The target is an anti-sigma factor antagonist from Bacteroidaceae, or possibly one domain of it.

Target sequence: MEIKIENTGDRIVVSLIGRLDTITVGELEQQVLPLLKAGTDMLFDCNGLEYISSSGLRLILLAHKKLSASEGRLALSNVAPSIKSIFDMTGFTSLLNFE

The starting binder, a 94-residue minibinder: NESEEAKELRKEVKSILLEVFIKLDDKVEETGNEEIEELAFEMIDILIAIKEVEKAIEEGEEDEEKLEELEKMYKELRKLAKKLKKKIEEAANQ

The predicted pose of the binder on its target:
């Protein structure tokens, strides 16, 4: 899994490339958790995301909750239909912000 | 074609997951939330596995083994849904 992080001045863009699963989620967590400061506008760009497991969903939910509670925001973009169906069937689509 | 029982179960599972993650989040943390959350993510693991097998079948890889695997996964999902619903009710009565 490849992770690219860019600060565009207005938001932090985290690009996810490959598989977000039990093997790879720890690396994403280590890079993202320090960035979950109060007021942060974060975007997960899922253009390269090929697979997500329950551990990946758990991390996304954690980031969403921390930012929402601290006047920040997490959004997801470019989610492929196969990944979106996972969000749909788990109910996470109604919890998360998509652009 | 998917059975009515499978459709009903998926609706029930989605409702349970929304209850865990939206409505009971604070209460679950106060009353032993680790087991409830772990069961919820176990159900999510099964949902993802079901989707992968169903996708393979849609792409023409249907066989008796995959159909048996689906049946087992739906049985396990039903079992976890009942267990998790009971634990949510027990936590709500605290």
């Amino acid at each position: 899994m490849e992770i690219k992080i860019e600060n565009t001045g207005d938001r932090i863009v985290v690009s996810l490339i490959g598989r977000l699963d039990t093997i790879t989620v720890g690396e994403l967590e280590q890079q993202v958790l320090p960035l979950l400061k109060a007021g942060t506008d974060m975007l997960f760009d899922c253009n390269g995301l090929e697979y997500i497991s329950s551990s990946g969903l758990r991390l996304i939910l954690l980031a969403h909750k921390k930012l929402s509670a601290s006047e920040g925001r997490l959004a997801l973009s470019n989610v492929a239909p196969s990944i979106k169906s996972i969000f749909d069937m788990t109910g996470f689509t109604s919890l998360l912000n998509f652009e | 074609n998917e059975s009515e029982e499978a459709k009903e179960l998926r609706k029930e599972v989605k409702s349970i997951l929304l209850e865990v993650f939206i409505k009971l989040d604070d209460k679950v943390e106060e009353t032993g939330n680790e087991e409830i959350e772990e069961l919820a993510f176990e159900m999510i693991d099964i949902l993802i596995a079901i989707k992968e097998v169903e996708k393979a079948i849609e792409e023409g890889e249907e066989d008796e083994e995959k159909l048996e695997e689906l049946e087992k996964m739906y049985k396990e999902l039903r079992k976890l849904a009942k267990k998790l619903k009971k634990k949510i009710e027990e936590a709500a009565n605290q």

The site is mostly helical. One stretch of the target supplies Y51, S53, S54, R58, L61 and K65, and another supplies I86, D88, M89, T90, G91, F92 and L95. The binder faces them with its first and second helices. All structures and binding outcomes here come from computation, not measurement. Each design is made from the running best, initially the starting binder.

Binder L18, on the first helix, rests against target G91. What does L18H do to target engagement?

Result: Probably little, and the edit is not kept. The histidine finds no lasting partner, which suggests that this leucine's contact contributes little.

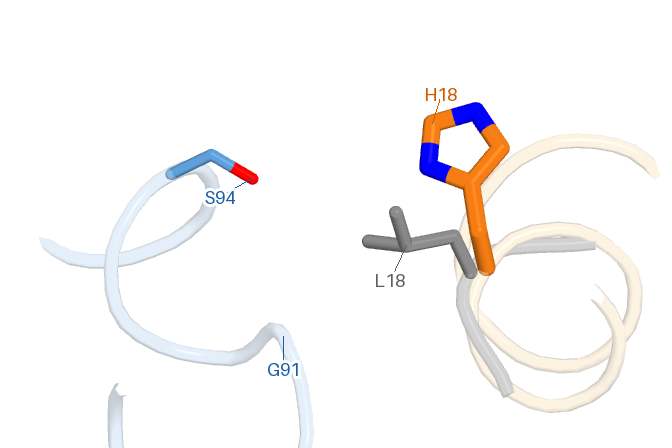
L18H near target G91 and S94, with the old side chain gray, the new one orange and target residues blue. Only one of the repeated predictions is pictured each time, with dashes for its possible hydrogen bonds; some don't hold up in repeat predictions, and the text doesn't count them.

Binder L47, on the second helix, lies against target M89. Is L47W bad news for binding?

Result: Yes, predicted binding weakens, so leucine stays. Tryptophan still meets M89, but binder I44 loses target F92 and binder K51 loses target I86. The bulky ring may disturb its neighbours' fit.

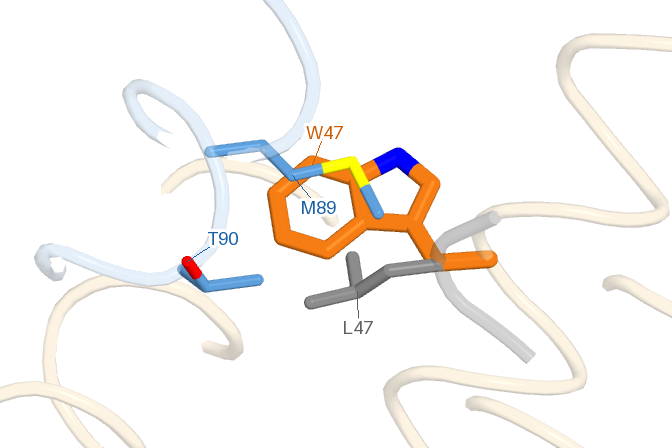
L47W beside target M89 and T90.

Binder F41 sits against target S54, R58 and F92, while binder L47 meets target M89 and binder K55 has no regular partner. How does F41D+L47F+K55H affect the thermodynamic favourability of binding?

Result: It is predicted to drop sharply, and the design is discarded. The binder cannot be placed reliably on the target, so there are no new contacts to read. Putting a charge where an aromatic ring met F92 is a plausible cause, but the edits are not separated.

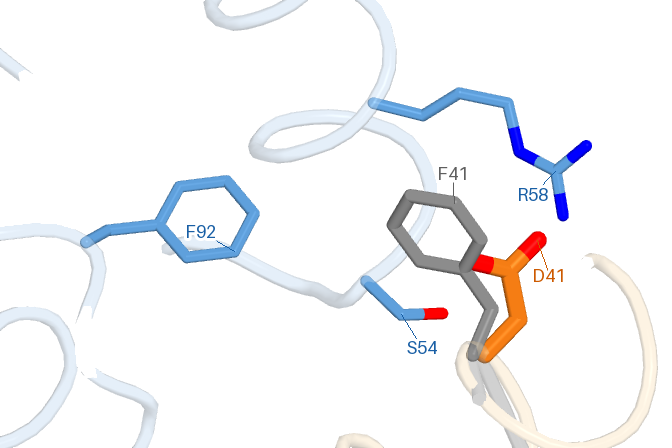
F41D with target S54, R58 and F92, the variant overlaid on the earlier design's pose.

Binder F21, on the first helix, touches target L61, F92 and L95. Would the F21L variant bind less well than the running best?

Result: No, it is predicted to bind better, and it becomes the running best. Leucine keeps F92 and L95 and adds target G91. Binder L24 takes over L61 and makes a backbone hydrogen bond to target K65, while binder E37 settles against target R58. Some contacts go, including binder D25's salt bridge to K65. The smaller hydrophobic side chain may let the helices seat more comfortably.

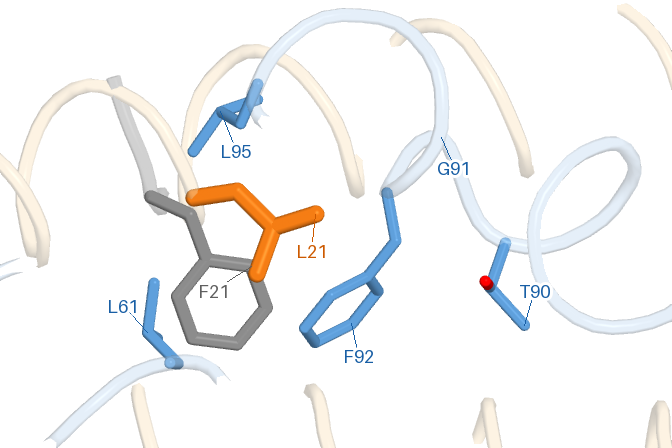
F21L among target L61, T90, G91, F92 and L95.

Binder F41, on the second helix, now contacts target S54, L57, R58 and F92. Where does F41Q land relative to the running best?

Result: Far below it in predicted binding, so phenylalanine stays. Glutamine touches target S53 and hydrogen-bonds to S54, but the binder moves, and its L21 and L24 lose contacts. The new hydrogen bonding apparently cannot replace the ring's hydrophobic packing.

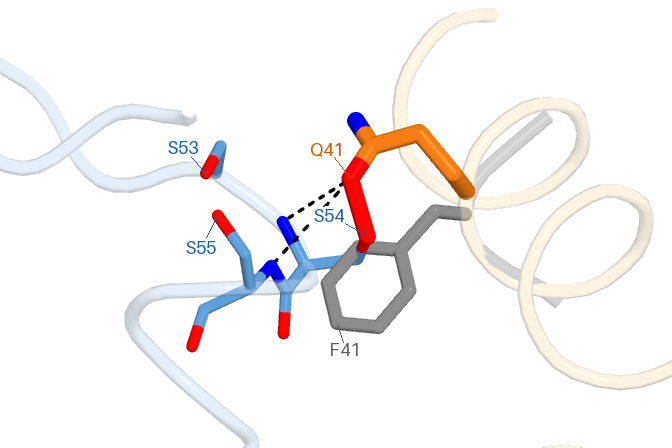
F41Q with target S53, S54 and S55, the old binder overlaid on the new pose.

Binder E38, on the second helix, forms a salt bridge with target R58. How would binding shift with E38A?

Result: It would probably hold steady, and the running best stands. Alanine makes no lasting contact. The bridge may be worth little, as is common where water competes for the charges.

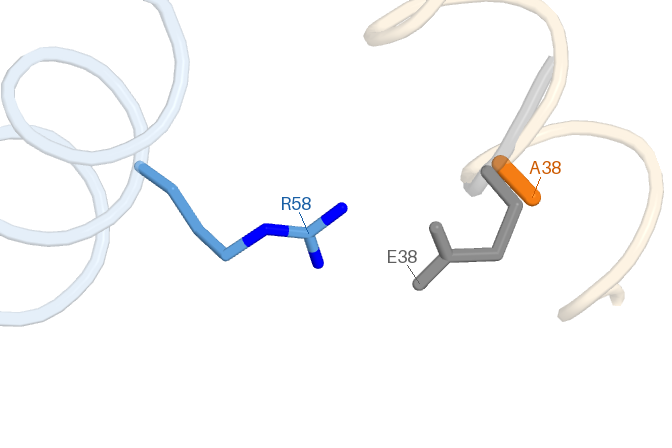
E38A near target R58.

Binder I48, further along that helix, nestles against target Y51, S53 and I86. What is the consequence of I48A for target engagement?

Result: Probably much weaker engagement, so isoleucine stays. Alanine only grazes target M89. Removing the branched side chain likely leaves a gap between the target's Y51 loop and I86.

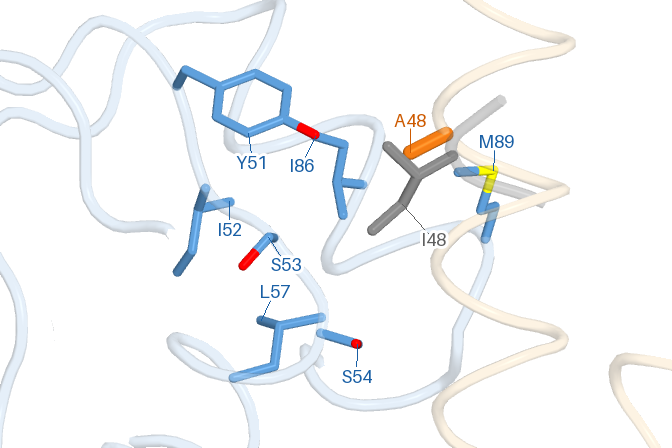
I48A with target Y51, I52, S53, S54, L57, I86 and M89.

Binder K14, on the first helix, hydrogen-bonds to the backbone of target D88 and touches target G91. Does K14I spell trouble for binding?

Result: Yes, modelled binding is weaker, and the edit is dropped. Isoleucine meets target M89 instead, and binder L21 loses target L95. A hydrocarbon side chain cannot donate lysine's hydrogen bond, which may explain the cost.

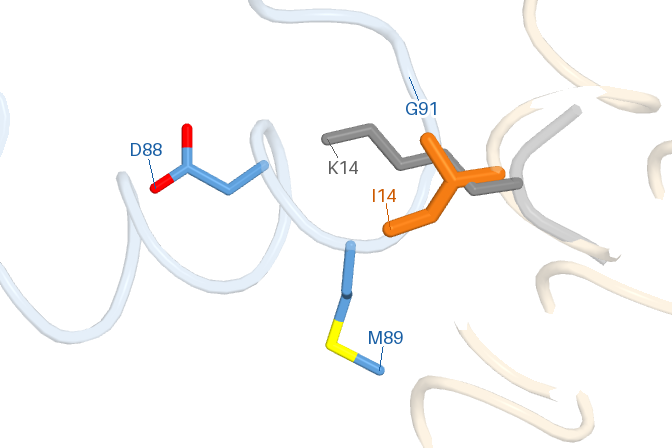
K14I beside target D88, M89 and G91.

Binder L17 touches target T90, binder L47 touches target M89, and binder I48 meets target Y51, S53 and I86. What happens to the favourability of binding with L17A+L47Q+I48V?

Result: It is predicted to fall steeply, and nothing is carried forward. A17 loses T90, and V48 retains only target Y51. Q47 touches M89 and T90 and hydrogen-bonds to the M89 backbone. Lost hydrophobic bulk would fit the I48A outcome, though no single edit can be blamed.

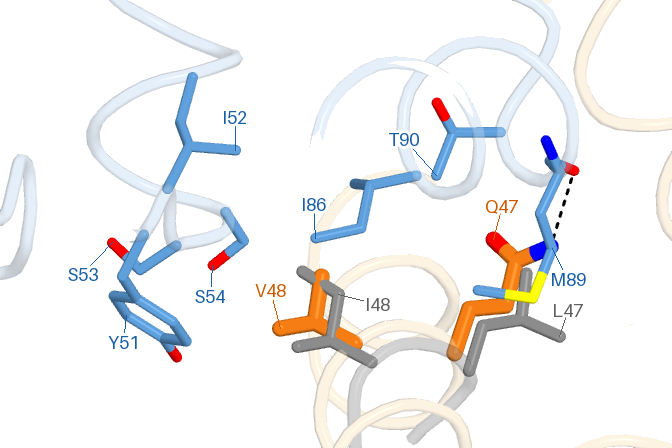
I48V+L47Q with target Y51, I52, S53, S54, I86, M89 and T90.

Binder E38 still pairs with target R58. Would the E38I variant bind less well than the running best?

Result: No, about as well by prediction, and glutamate remains. Isoleucine finds no stable partner. As with alanine, the salt bridge appears dispensable.

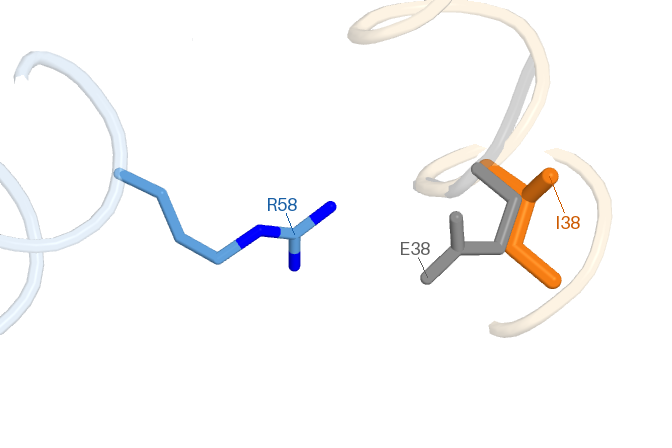
E38I near target R58.

Binder K27, in a loop, touches target A69. Where does K27L stand against the running best?

Result: On par in predicted binding, and it is not adopted. Leucine makes no consistent contact. Binder L24 loses target L61 and K65, while binder L18, L21 and E52 gain contacts, so the changes may offset one another.

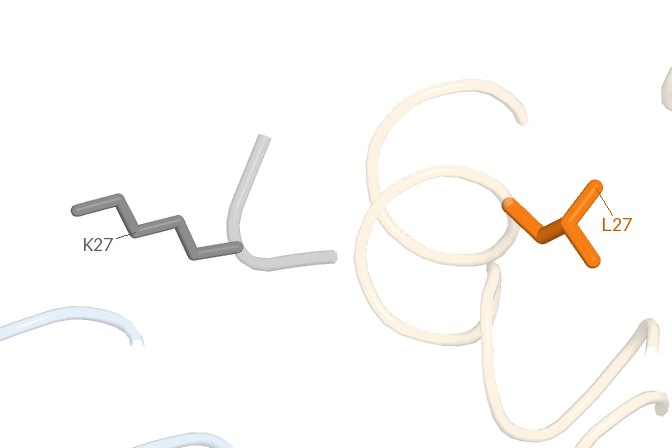
K27L, with the old binder overlaid on the new pose and no target residue near enough to draw.

Binder L17, on the first helix, leans on target T90. How would binding respond to L17Q?

Result: It would likely weaken, so leucine stays. Glutamine still reaches T90, although binder K14 loses target G91. The contacts explain little here; perhaps shielding a polar amide from water is costly.

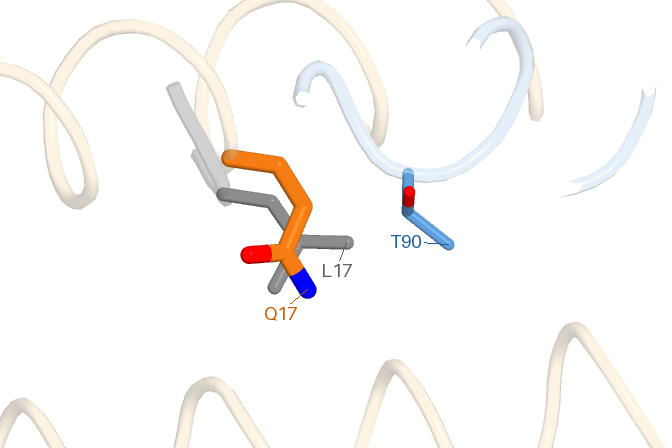
L17Q beside target T90.

Binder L18 now only brushes target G91, S94 and L95. Binder I44 meets target S54 and T90, and binder D45 hydrogen-bonds to S54. What does L18V+I44L+D45N mean for target engagement?

Result: Probably far weaker engagement, and the design is set aside. V18 contacts target G91, F92 and L95, L44 trades S54 for target L57, and N45 still bonds to S54. Binder L21 loses L95, and binder L24 loses target L61 and K65. Altered seating or the lost charge could matter, but the contacts single out no cause.

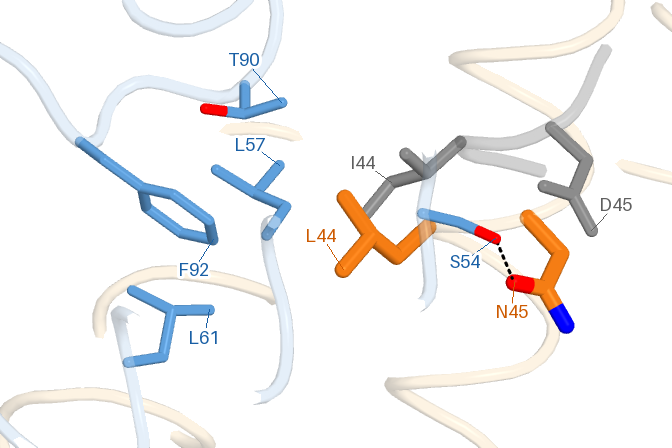
I44L+D45N with target S54, L57, L61, T90 and F92.

On the second helix, binder E37 forms a salt bridge with target R58, and binder L47 touches target M89. Binder K51 lies against target I86 and M89 and hydrogen-bonds to the backbone of target S82. Is E37D+L47R+K51Y bad news for binding?

Result: No, the prediction is good news, and this becomes the running best. D37 only skims R58, R47 keeps M89, and the new tyrosine spreads over target S82, S85, I86 and M89. A broad ring plausibly suits this helical surface, but the gain belongs to the edits together.

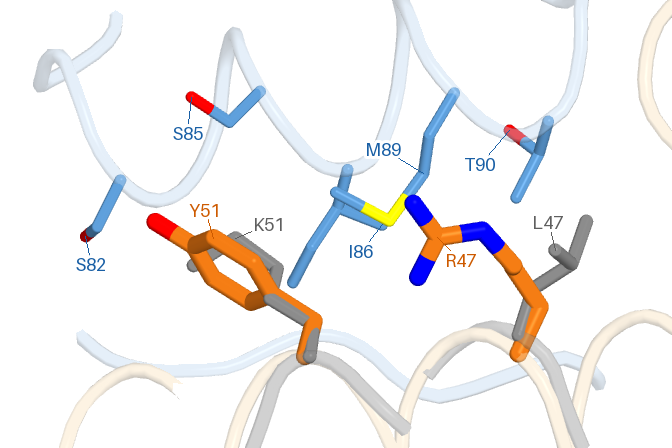
K51Y+L47R with target S82, S85, I86, M89 and T90.

Binder L18 touches target G91, binder L21 covers target G91, F92 and L95, and binder R47 meets target M89. How is the favourability of binding affected by L18T+L21F+R47Y?

Result: It is computed to go down a long way, so the running best holds. T18 loses its contact, while Y47 keeps M89. F21 meets target L61 and F92, and binder L24 loses L61. This partly reverses the changes seen with F21L, a likely contributor, though the other edits may add to the cost.

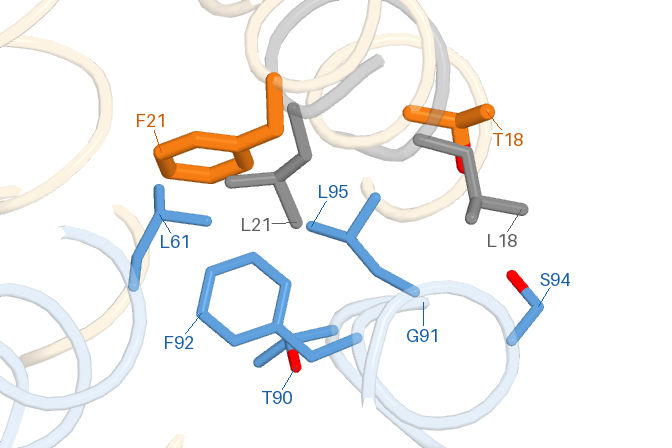
L21F+L18T with target L61, T90, G91, F92, S94 and L95.

Binder L21 contacts target G91, F92 and L95, and binder E30, in a loop, just reaches target K65. Binder Y51 covers target S82, S85, I86 and M89. Where does L21K+E30A+Y51M land relative to the running best?

Result: Far below it by prediction, and it is discarded. The binder changes position, K21 and A30 have no steady partners, and M51 keeps only I86. A charge facing a hydrophobic patch and the loss of the ring could both contribute.

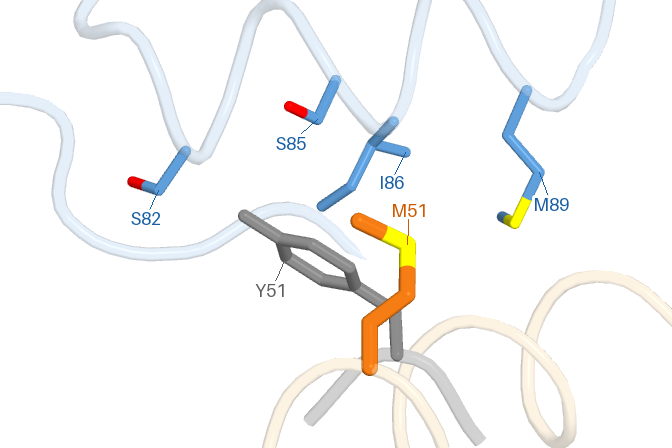
Y51M beside target S82, S85, I86 and M89.

Binder D25, on the first helix, hydrogen-bonds to target H64 and touches target L95. Binder E38 pairs with target R58, and binder R47 rests on target M89. How would binding shift with D25E+E38D+R47K?

Result: It would likely weaken greatly, so none is kept. E25 still bonds to H64 but leaves L95, D38 keeps the salt bridge, and K47 swaps packing for a hydrogen bond to the M89 backbone. Binder L17 loses target T90. Every charge is preserved, so side-chain length and shape probably matter, though the contacts do not fully explain so large a loss.

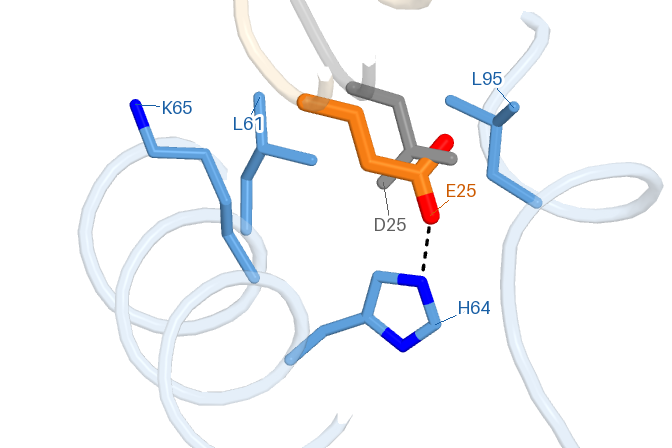
D25E with target L61, H64, K65 and L95.

Binder E52, on the second helix, lies against target Y51. What follows from E52H for target engagement?

Result: Probably no real change, and glutamate stays. Histidine meets the same target tyrosine, while binder I48 loses touch with it. Either side chain seems adequate at position 52.

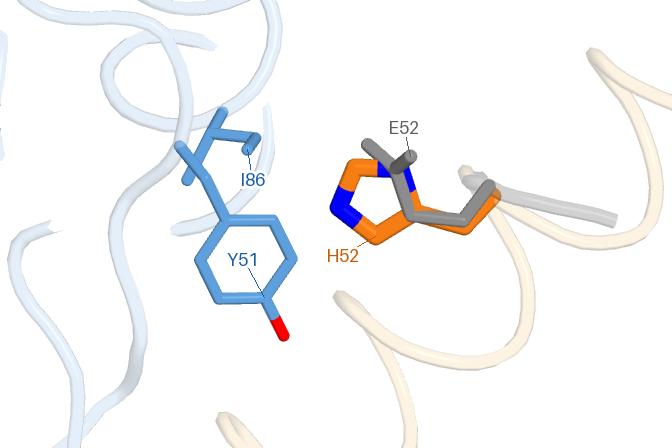
E52H near target Y51 and I86.

The best design overall carries F21L+E37D+L47R+K51Y. It is predicted to bind far better than the starting binder, and its interface is modelled with confidence.

Final sequence: NESEEAKELRKEVKSILLEVLIKLDDKVEETGNEEIDELAFEMIDIRIAIYEVEKAIEEGEEDEEKLEELEKMYKELRKLAKKLKKKIEEAANQ

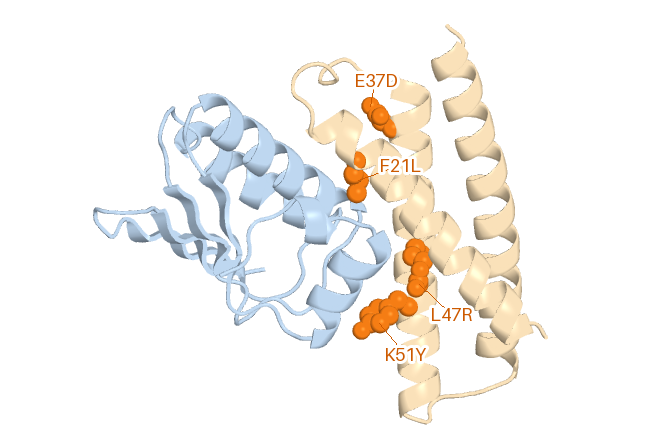
The whole final complex, with the target pale blue, the binder pale orange and side chains that differ from the start as orange spheres.

Against this target, the predictions favor a closely fitted hydrophobic centre. On the binder's second helix, that means an aromatic F41 against target S54, R58 and F92, and a full-sized I48 between target Y51 and I86. On the first helix, it means leucine over phenylalanine at 21, facing target F92 and L95, and leucine at 17 against target T90. Around this centre they favor binder K14, which can hydrogen-bond to the target's D88 backbone, and, as a set, binder D37, R47 and Y51, with the tyrosine covering the target helix from S82 to M89. Binder D25, I44 and D45 are sensible to retain, though none is tested alone.

Binder positions 18, 27, 38 and 52 tolerate the single edits tried. The predictions argue against polar replacements at 17 or 41, a very small side chain at 48, tryptophan at 47 and giving up the hydrogen-bond donor at 14. They also caution against assuming that several conservative edits made together will be harmless.